# Reading a nanobody interface one replacement at a time

The starting design is a nanobody modelled against 2-C-methyl-D-erythritol 2,4-cyclodiphosphate synthase from Deltaproteobacteria. Every structure here is computed, and every verdict on binding comes from calculation rather than experiment.

Target sequence: MLDNLRIGLGTDAHAFGEASGPIWVGGVQVEHSRNLDGHSDADVLVHALVDALLGALNMGDIGEHFPSSDPQWKGAPSLDFLAWTRDQLEKRGAKILSVDSAIMAQEPRMKPYIGSIRQKLSECLRIEASRVSVKSTTTDYLGFVGRKEGIAAQAVCLLALPEAKKS

Starting nanobody: QVQLVESGGGLVQAGGSLRLSCAASGSNFDTSSVGWYRQAPGKQRELVAAIASLGMTRYADSVKGRFTISRDNAKNTVYLQMNSLKPGDTAVYYCNLNDYIPSDVYSYWGQGTQVTVSS

Computed backbone of the complex, before any changes:
């Protein structure tokens, strides 16, 4: 009986900006010649993960809770939203069973940072790093990622909610 | 129809404490985010602290560890506890309430309360 399981999915993308790097991915500074454009630190992986976790809770997405039109949150570190999401999970007794994610970037190379990203995300969520998988891929020069116009991320999660009463 | 009334300002010696209150009426307080801003003479208004409807908080670097924002939804009130006050904290403090609706944010401001920190 698996009635208490929930899947969540999140996606995000950000364009490269005109200023120099570094960029933020998964709560880690990543060396790059260009920054990411956006209203925040533009951490594409953290935003995708927040949306996945909120989606699994049926709480919508990050923008419903922290609209970009509200200046109070402008410039807030994206890990603060992830920590807030963790708090929402804990308040509901939800357990994170697994997180999987992919970073789509032609550049910069993400492989040197994967270990640090896994550790940063697992520490923020207060779960074991073995429950957090982070991968990267190029798009073989296809699309906006391949043309180096920006980067994207996807995240998926599996939650266990508290079991419903049997009737 | 939304009204915000700040209180709790005044004159205090450096190292002292003050607690500001912002009482809201006529709003959907439970679904709103609230911020405290301050404006010193000759300076632009700056965010001091914010609290979301579900409790996420944010602080300016200059006040971290000294100020604490909190909310009491039963009283439609937001508080700013200000400890270890410095002369540089002297400003008019404003309460800002942002009411979220699906495609828009309505912003409301109080009249401000003066905080003066003497050395």
């Amino acid at each position: 009986m698996l009635d208490n399981l929930r899947i969540g999915l999140g996606t995000d993308a950000h364009a490269f900006g005109e200023a120099s790097g570094p960029i933020w991915v998964g709560g880690v500074q990543v060396e790059h010649s260009r920054n990411l454009d956006g209203h925040s630190d533009a951490d594409v992986l953290v935003h995708a993960l927040v949306d996945a976790l909120l989606g699994a809770l049926n709480m919508g997405d990050i923008g419903e809770h922290f609209p970009s039109s509200d200046p109070q949150w402008k410039g807030a570190p994206s890990l603060d939203f992830l920590a807030w999401t963790r708090d929402q999970l804990e308040k509901r007794g939800a357990k994170i069973l697994s997180v999987d994610s992919a970073i789509m970037a032609q550049e910069p190379r993400m492989k040197p940072y994967i270990g640090s990203i896994r550790q940063k995300l697992s520490e923020c969520l207060r779960i074991e790093a073995s429950r957090v998988s982070v991968k990267s891929t190029t798009t073989d020069y296809l699309g906006f990622v391949g043309r180096k116009e920006g980067i994207a991320a996807q995240a998926v999660c599996l939650l266990a909610l508290p079991e419903a009463k049997k009737s | 129809q939304v009204q915000l009334v700040e209180s709790g300002g005044g004159l205090v010696q450096a190292g002292g404490s003050l607690r500001l209150s912002c009482a809201a009426s006529g709003s959907n307080f439970d679904t709103s985010s609230v911020g405290w801003y301050r404006q010193a003479p000759g300076k632009q208004r700056e965010l001091v602290a914010a609290i979301a409807s579900l409790g996420m908080t944010r602080y300016a670097d200059s006040v971290k560890g000294r100020f604490t924002i909190s909310r009491d939804n039963a009283k439609n009130t937001v508080y700013l506890q200000m400890n270890s006050l410095k002369p540089g904290d002297t400003a008019v403090y404003y309460c800002n309430l942002n009411d979220y609706i699906p495609s828009d944010v309505y912003s409301y401001w109080g009249q401000g309360t003066q905080v003066t920190v003497s050395s």

Residues are numbered sequentially along each chain, not by an antibody scheme. The nanobody sits on a patch of helices and loops. In CDR2, A52 rests on target W73, L54 on target W84, and M56 on target F66, W73, D80, F81 and W84. R58 hydrogen-bonds to the target backbone at Q72 and K74. Binder S33, Y37, A50 and N96 surround target Q72, while N98, Y100 and V105 of CDR3 cover the loop carrying target P67 and D70.

Each mutant is made from, and compared with, the baseline: the best design so far.

## M56→R and Y100→D

Binder M56 lies among the target's aromatic rings, and Y100 packs on target P67 and D70 while hydrogen-bonding to D70 and W73. What happens when both become charged?

Prediction: The mutant ranks far worse, with no reliable docking. Arginine may be hard to bury among the rings, and aspartate may repel target D70, but their effects cannot be separated.

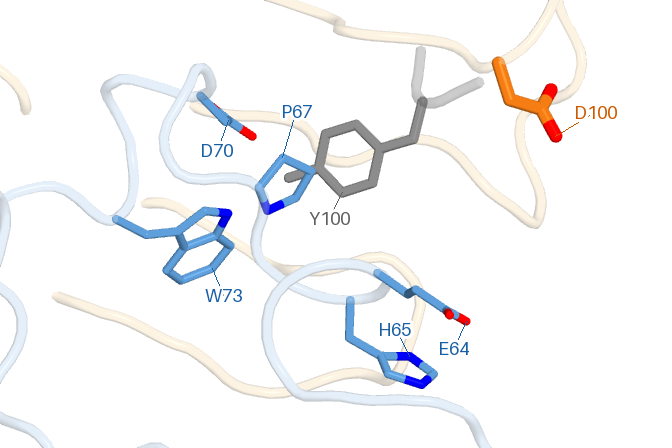
Y100→D is laid onto the baseline pose near target P67, D70 and W73, with the old side chain gray, the new one orange and target residues blue. Dashes in these pictures mark polar contacts in a single prediction; only those that persist from model to model count as bonds in the text.

## M56→F and N96→Q

Binder M56 touches four target aromatics and D80, and N96 hydrogen-bonds to target Q72. How do a ring and a longer amide fare?

Prediction: The pair comes out ahead and becomes the baseline. F56 keeps all of methionine's partners, while Q96 only grazes target Q72. Binder S33 gains packing on W73, and the backbones of G35 and L54 bond to Q72 and W84, although N98 and V105 lose their contacts. A rigid ring plausibly suits the aromatic cluster, but neither replacement can be credited alone.

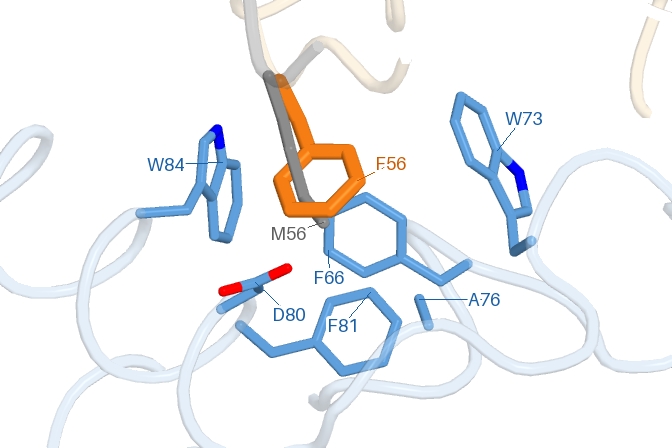
M56→F is shown among target F66, W73, F81 and W84.

## A52→V

Binder A52 rests its methyl group on target W73. What does a branched side chain do here?

Prediction: The replacement is predicted to be very damaging, and no convincing pose emerges. The space beside the tryptophan probably fits little more than alanine.

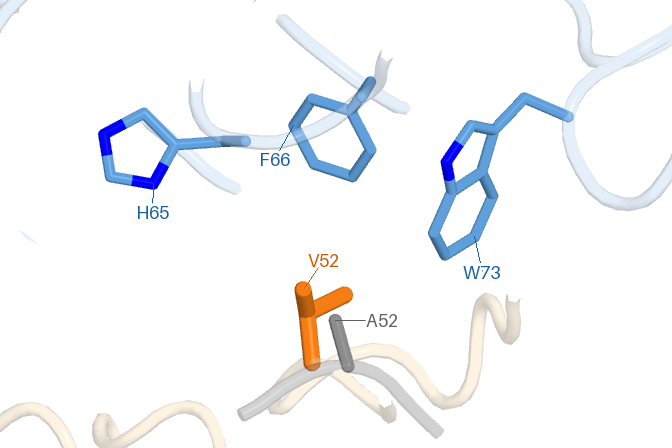
A52→V is shown beside target H65, F66 and W73.

## S33→K

Binder S33, in CDR1, hydrogen-bonds to target D70 and Q72 and packs on W73. How does lysine compare, with an aspartate nearby?

Prediction: It is strongly disfavored by the calculation, which finds no dependable placement. A salt bridge is conceivable, but lysine is probably too long for a site where serine already reaches its partners.

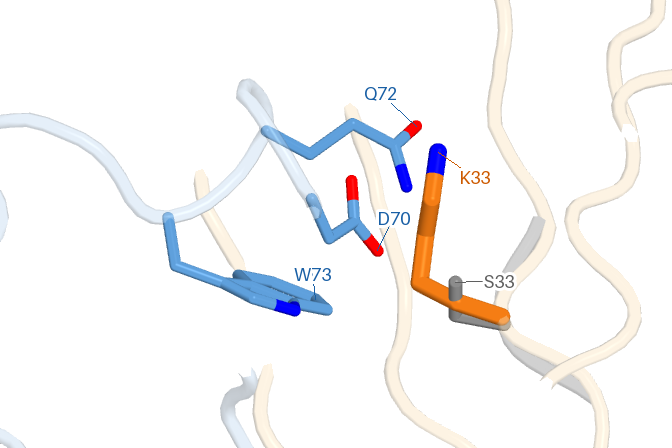
S33→K is laid onto the baseline pose near target D70, Q72 and W73.

## S53→P

Binder S53, in CDR2, makes no lasting contact with the target. What follows from putting proline there?

Prediction: This mutant is predicted to bind better and is carried forward. P53 also stays clear of the target, yet binder Y37, N98 and V105 regain packing on Q72, D70 and P67, respectively. Proline restricts the backbone and may steady CDR2 in a useful shape.

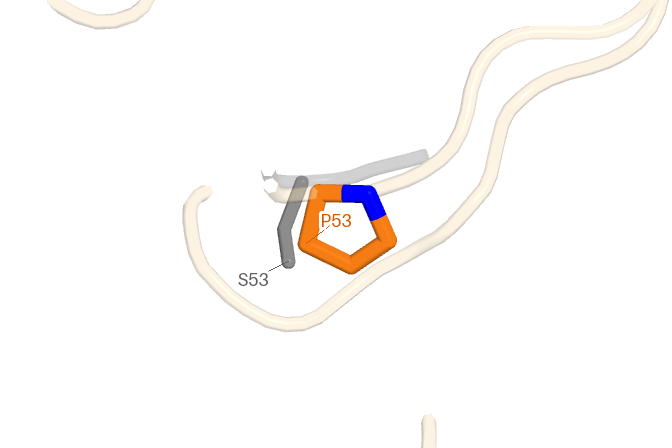
S53→P is shown with no target residue close enough to draw.

## A52→V alongside P53

Binder A52 still lies against target W73, now with proline next door. How does valine fare in this setting?

Prediction: It comes out far behind in the prediction. This time there is a pose, and V52 touches W73, but binder S33 loses its packing on W73, Y37 its packing on Q72, and L54 its backbone bond to W84. The extra bulk seems to push neighboring contacts apart.

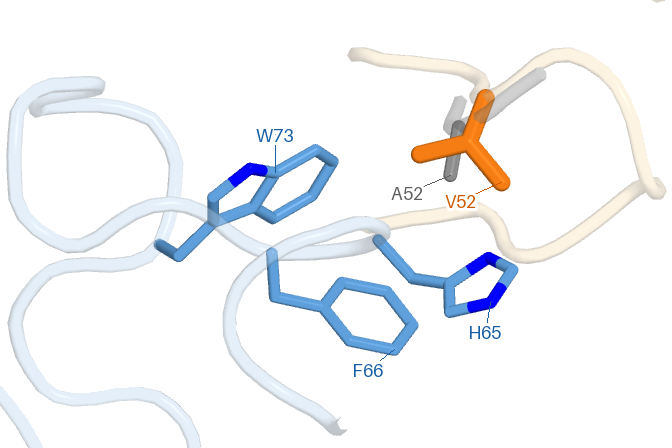
A52→V is shown with target H65, F66 and W73.

## A50→V

Binder A50, at the start of CDR2, packs on target Q72 and W73. What is the effect of valine at this position?

Prediction: The mutant ranks much worse. V50 keeps both partners and binder Q96 gains a hydrogen bond to Q72, but the backbone bonds from G35 and L54 disappear, as does S33's packing on W73. This too looks like a close fit that added volume disturbs.

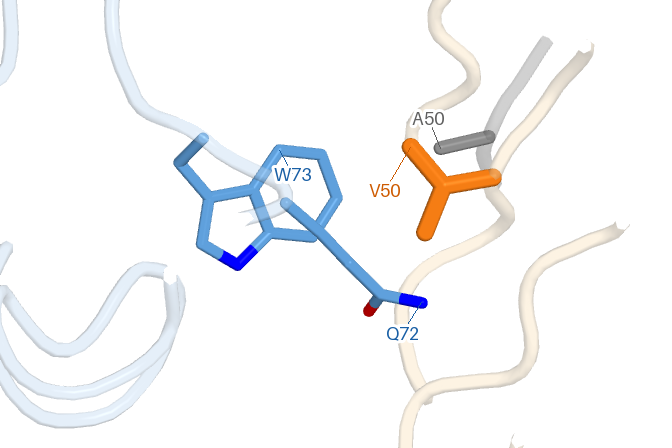
A50→V is shown against target Q72 and W73.

## V105→S

Binder V105 packs on P67 and S69 in the target loop. How does a small hydroxyl side chain compare?

Prediction: Serine is predicted to bind far worse. It hydrogen-bonds to target S69, and binder Q96 bonds to Q72, but valine's packing is gone, along with S33's on W73. A bond that water could equally supply probably cannot repay the loss of nonpolar contact with P67.

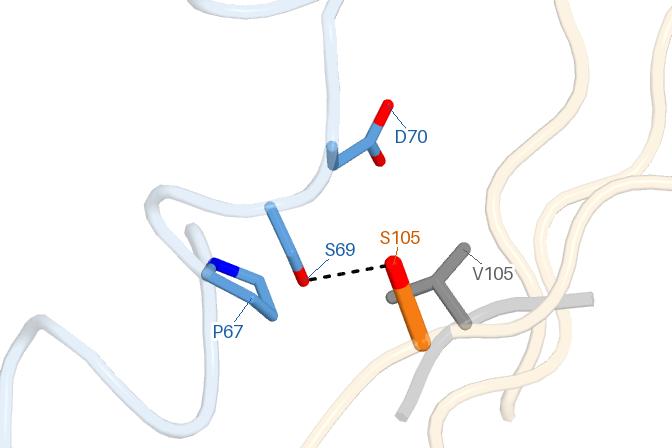
V105→S is shown near target P67, S69 and D70.

## D99→E

Binder D99 sits between N98 and Y100 without steadily touching the target. What does one more methylene do?

Prediction: The replacement is favored by the calculation and joins the baseline. E99 has no steady target contact either, but binder Q96 gains hydrogen bonds to target Q72, one involving backbone. A small adjustment of CDR3 may be responsible, though the contacts do not show how.

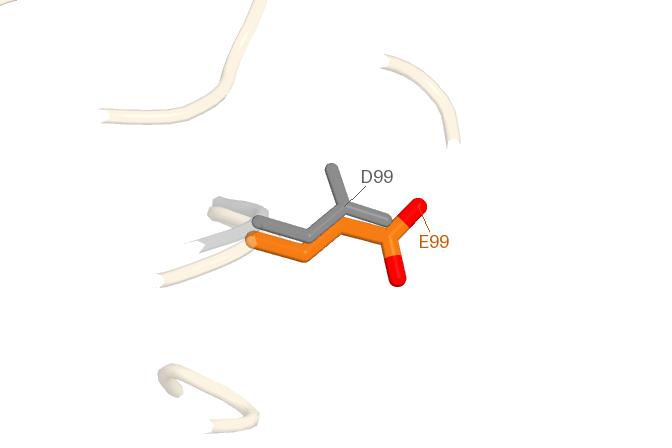
D99→E is shown with no target residue within drawing range.

## A52→L and F56→M

Binder A52 touches target W73, and F56 sits in the aromatic cluster. What happens when the first grows and the second returns to methionine?

Prediction: The pair is strongly disfavored by the calculation. L52 reaches target F66 as well as W73, M56 keeps the same partners, and binder L54 picks up H65. However, S33's packing and Y100's hydrogen bond to W73 are lost, as is L54's backbone bond to W84. Crowding at 52 would agree with the valine mutants, although the change at 56 may contribute.

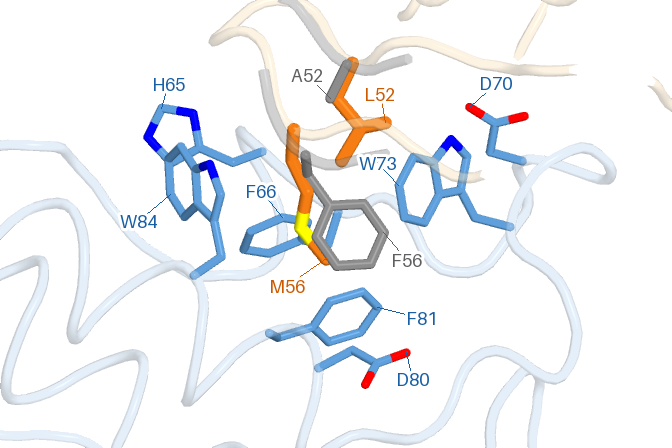
A52→L and F56→M are shown with target F66, W73, F81 and W84.

## Y100→F

Binder Y100 packs on target P67 and D70 and hydrogen-bonds to D70 and W73. How does the ring do without its hydroxyl?

Prediction: It ranks far worse. F100 retains only the contact with P67, while binder V105 slips off that proline and L54 loses its backbone bond to W84. The hydroxyl appears to be an anchor that ties CDR3 to both D70 and W73.

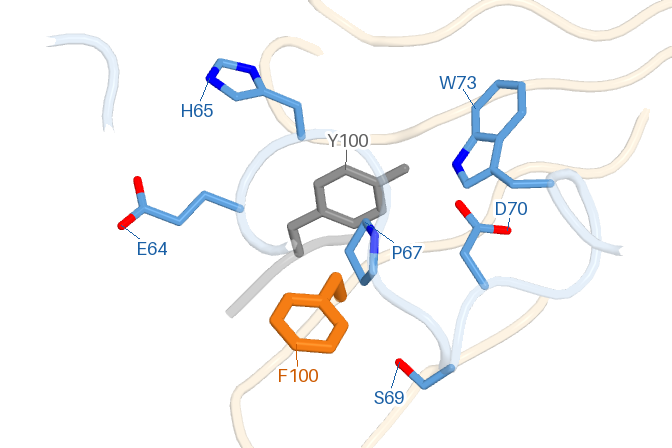
Y100→F is shown near target P67, D70 and W73.

## F56→Q

Binder F56 contacts target F66, W73, D80, F81 and W84. What does a polar amide make of this site?

Prediction: Glutamine is predicted to be highly damaging. It touches only F66 and W84, and binder S33's packing on W73 and L54's backbone bond are lost. This single replacement suggests that the site needs a nonpolar side chain big enough to span it.

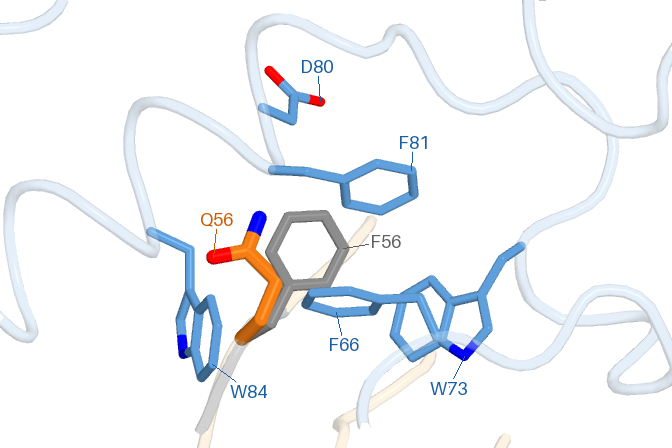
F56→Q is shown among target F66, W73, F81 and W84.

## G35→A

Binder G35, in CDR1, only brushes target Q72. What comes of adding a methyl group?

Prediction: The mutant falls far behind in the prediction. A35 still just brushes Q72, but binder Q96 loses its backbone-mediated bond to that residue, N98 its bond to D70, and V105 its packing on P67. Glycine may leave room that CDR3 and target Q72 need to settle together.

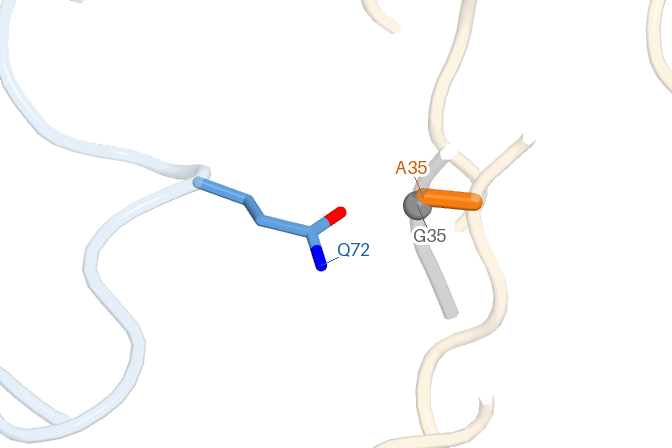
G35→A is shown beside target Q72.

## L54→E and F56→W

Binder L54 packs on target W84 and bonds to it through the backbone, while F56 occupies the neighboring cluster. How do an acid and a larger ring fare?

Prediction: The pair ranks worse. W56 keeps the same partners, but E54 makes only glancing contact with F66 and W84. Binder Y37 gains a hydrogen bond to Q72 and N98 reaches P71, while S33 and Q96 each lose a bond to Q72. Losing leucine's cover of W84 is a plausible cost, so tryptophan itself cannot be judged.

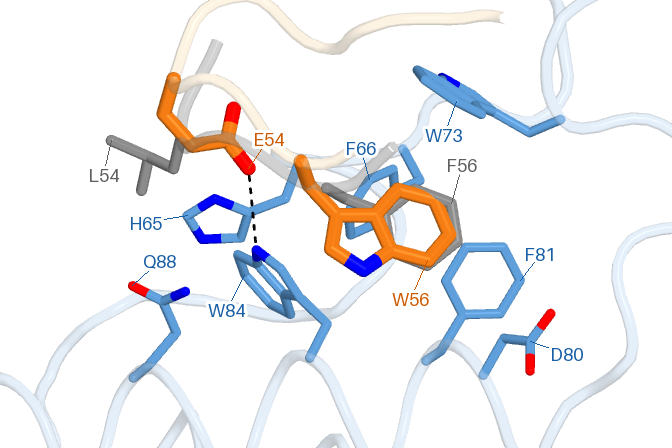
L54→E and F56→W are shown with target F66, W73, F81 and W84.

## F56→L and V105→G

Binder F56 packs in the aromatic cluster, and V105 on target P67 and S69. What happens when both shrink?

Prediction: The mutant is predicted to bind much worse. L56 reaches all the same residues, but G105 has no steady contact and binder S33 loses its packing on W73. Uncovering P67 would fit the result for V105→S, though leucine may also fill its site less well.

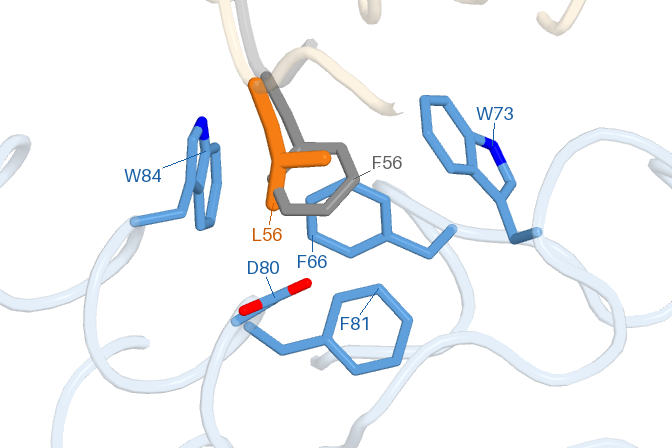
F56→L is shown among target F66, W73, F81 and W84.

## V105→Q

Binder V105 offers a compact nonpolar surface to target P67 and S69. How does a longer, polar side chain compare?

Prediction: Glutamine ranks far worse. It hydrogen-bonds to the side chain and backbone of target S69 and packs on S69 and D70, but leaves P67. Binder Q96 also loses its bonds to Q72, and N98 its bond to D70. The new contacts seem to come at the expense of how the rest of CDR3 sits.

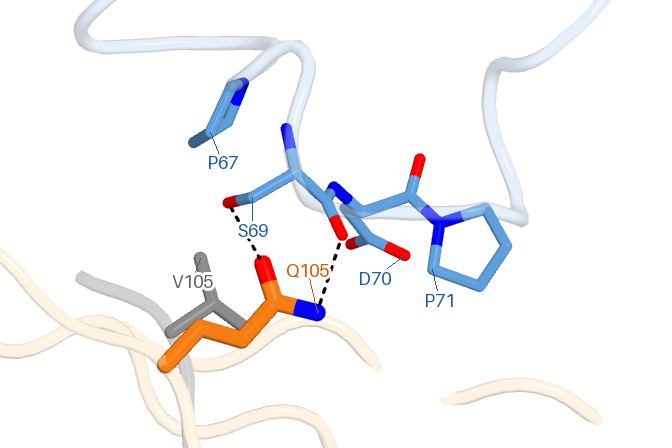
V105→Q is shown near target P67, S69, D70 and P71.

## G55→S

Binder G55, in CDR2, lies at the fringe of target W84. What does serine do here?

Prediction: It is predicted to be tolerated, ranking about level, and the baseline is kept. S55 makes no steady contact and the other contacts hold, so the side chain probably lies outside the interface.

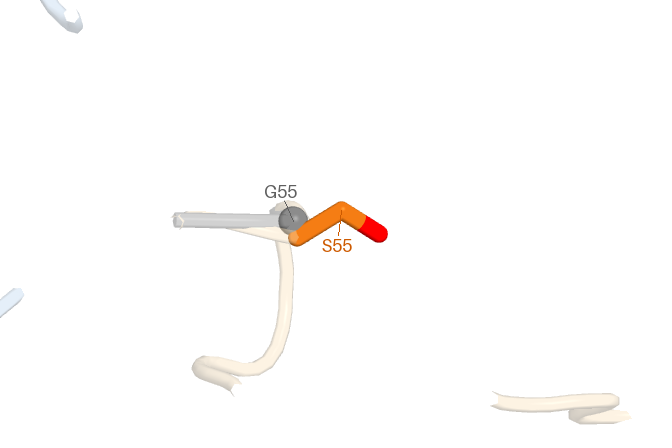
G55→S is shown with no target residue near enough to draw.

## S33→M

Binder S33 bonds to target D70 and Q72 and touches W73. How does a flexible, uncharged side chain fare?

Prediction: Methionine is heavily disfavored by the calculation and gives no trustworthy pose. Since lysine behaves likewise, the likely problem is length and the loss of the hydroxyl, more than charge.

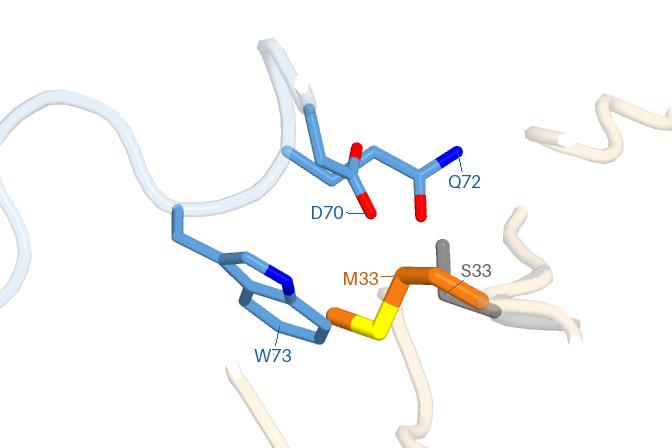
S33→M is laid onto the baseline pose near target D70, Q72 and W73.

## The resulting design

The best design carries S53→P, M56→F, N96→Q and D99→E. It ranks far better than the start, and its interface is predicted with confidence.

Final nanobody: QVQLVESGGGLVQAGGSLRLSCAASGSNFDTSSVGWYRQAPGKQRELVAAIAPLGFTRYADSVKGRFTISRDNAKNTVYLQMNSLKPGDTAVYYCQLNEYIPSDVYSYWGQGTQVTVSS

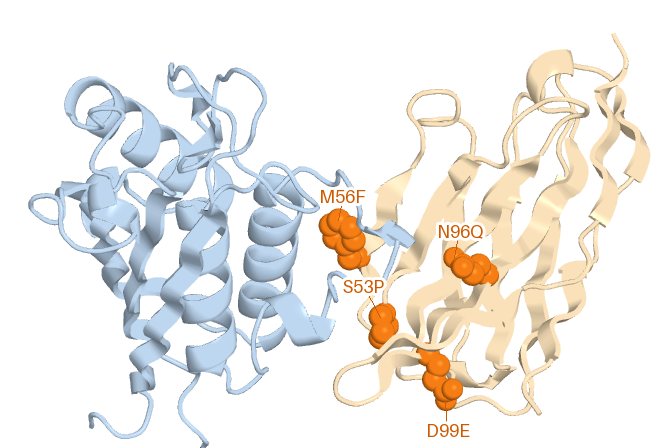
The final complex is shown with the target pale blue, the binder pale orange and the side chains that differ from the start as orange spheres.

## What this target wants

On the target's aromatic cluster of F66, W73, F81 and W84, the predictions favor a large nonpolar residue at binder position 56, with phenylalanine in the best design and leucine at 54 covering W84. Around target Q72 and W73, they favor small residues: S33, G35, A50 and A52. Binder Y37, R58, Q96 and N98 add contacts there and at D70, though none is tested alone.

On the target loop, the predictions favor tyrosine at 100, bonding to D70 and W73, and valine at 105 against P67. Away from direct contact, they favor P53 and E99, perhaps for their effect on loop shape.

They weigh against enlarging the small residues, making 56 polar, removing the hydroxyl at 100, and trading the packing on P67 for hydrogen bonds to S69.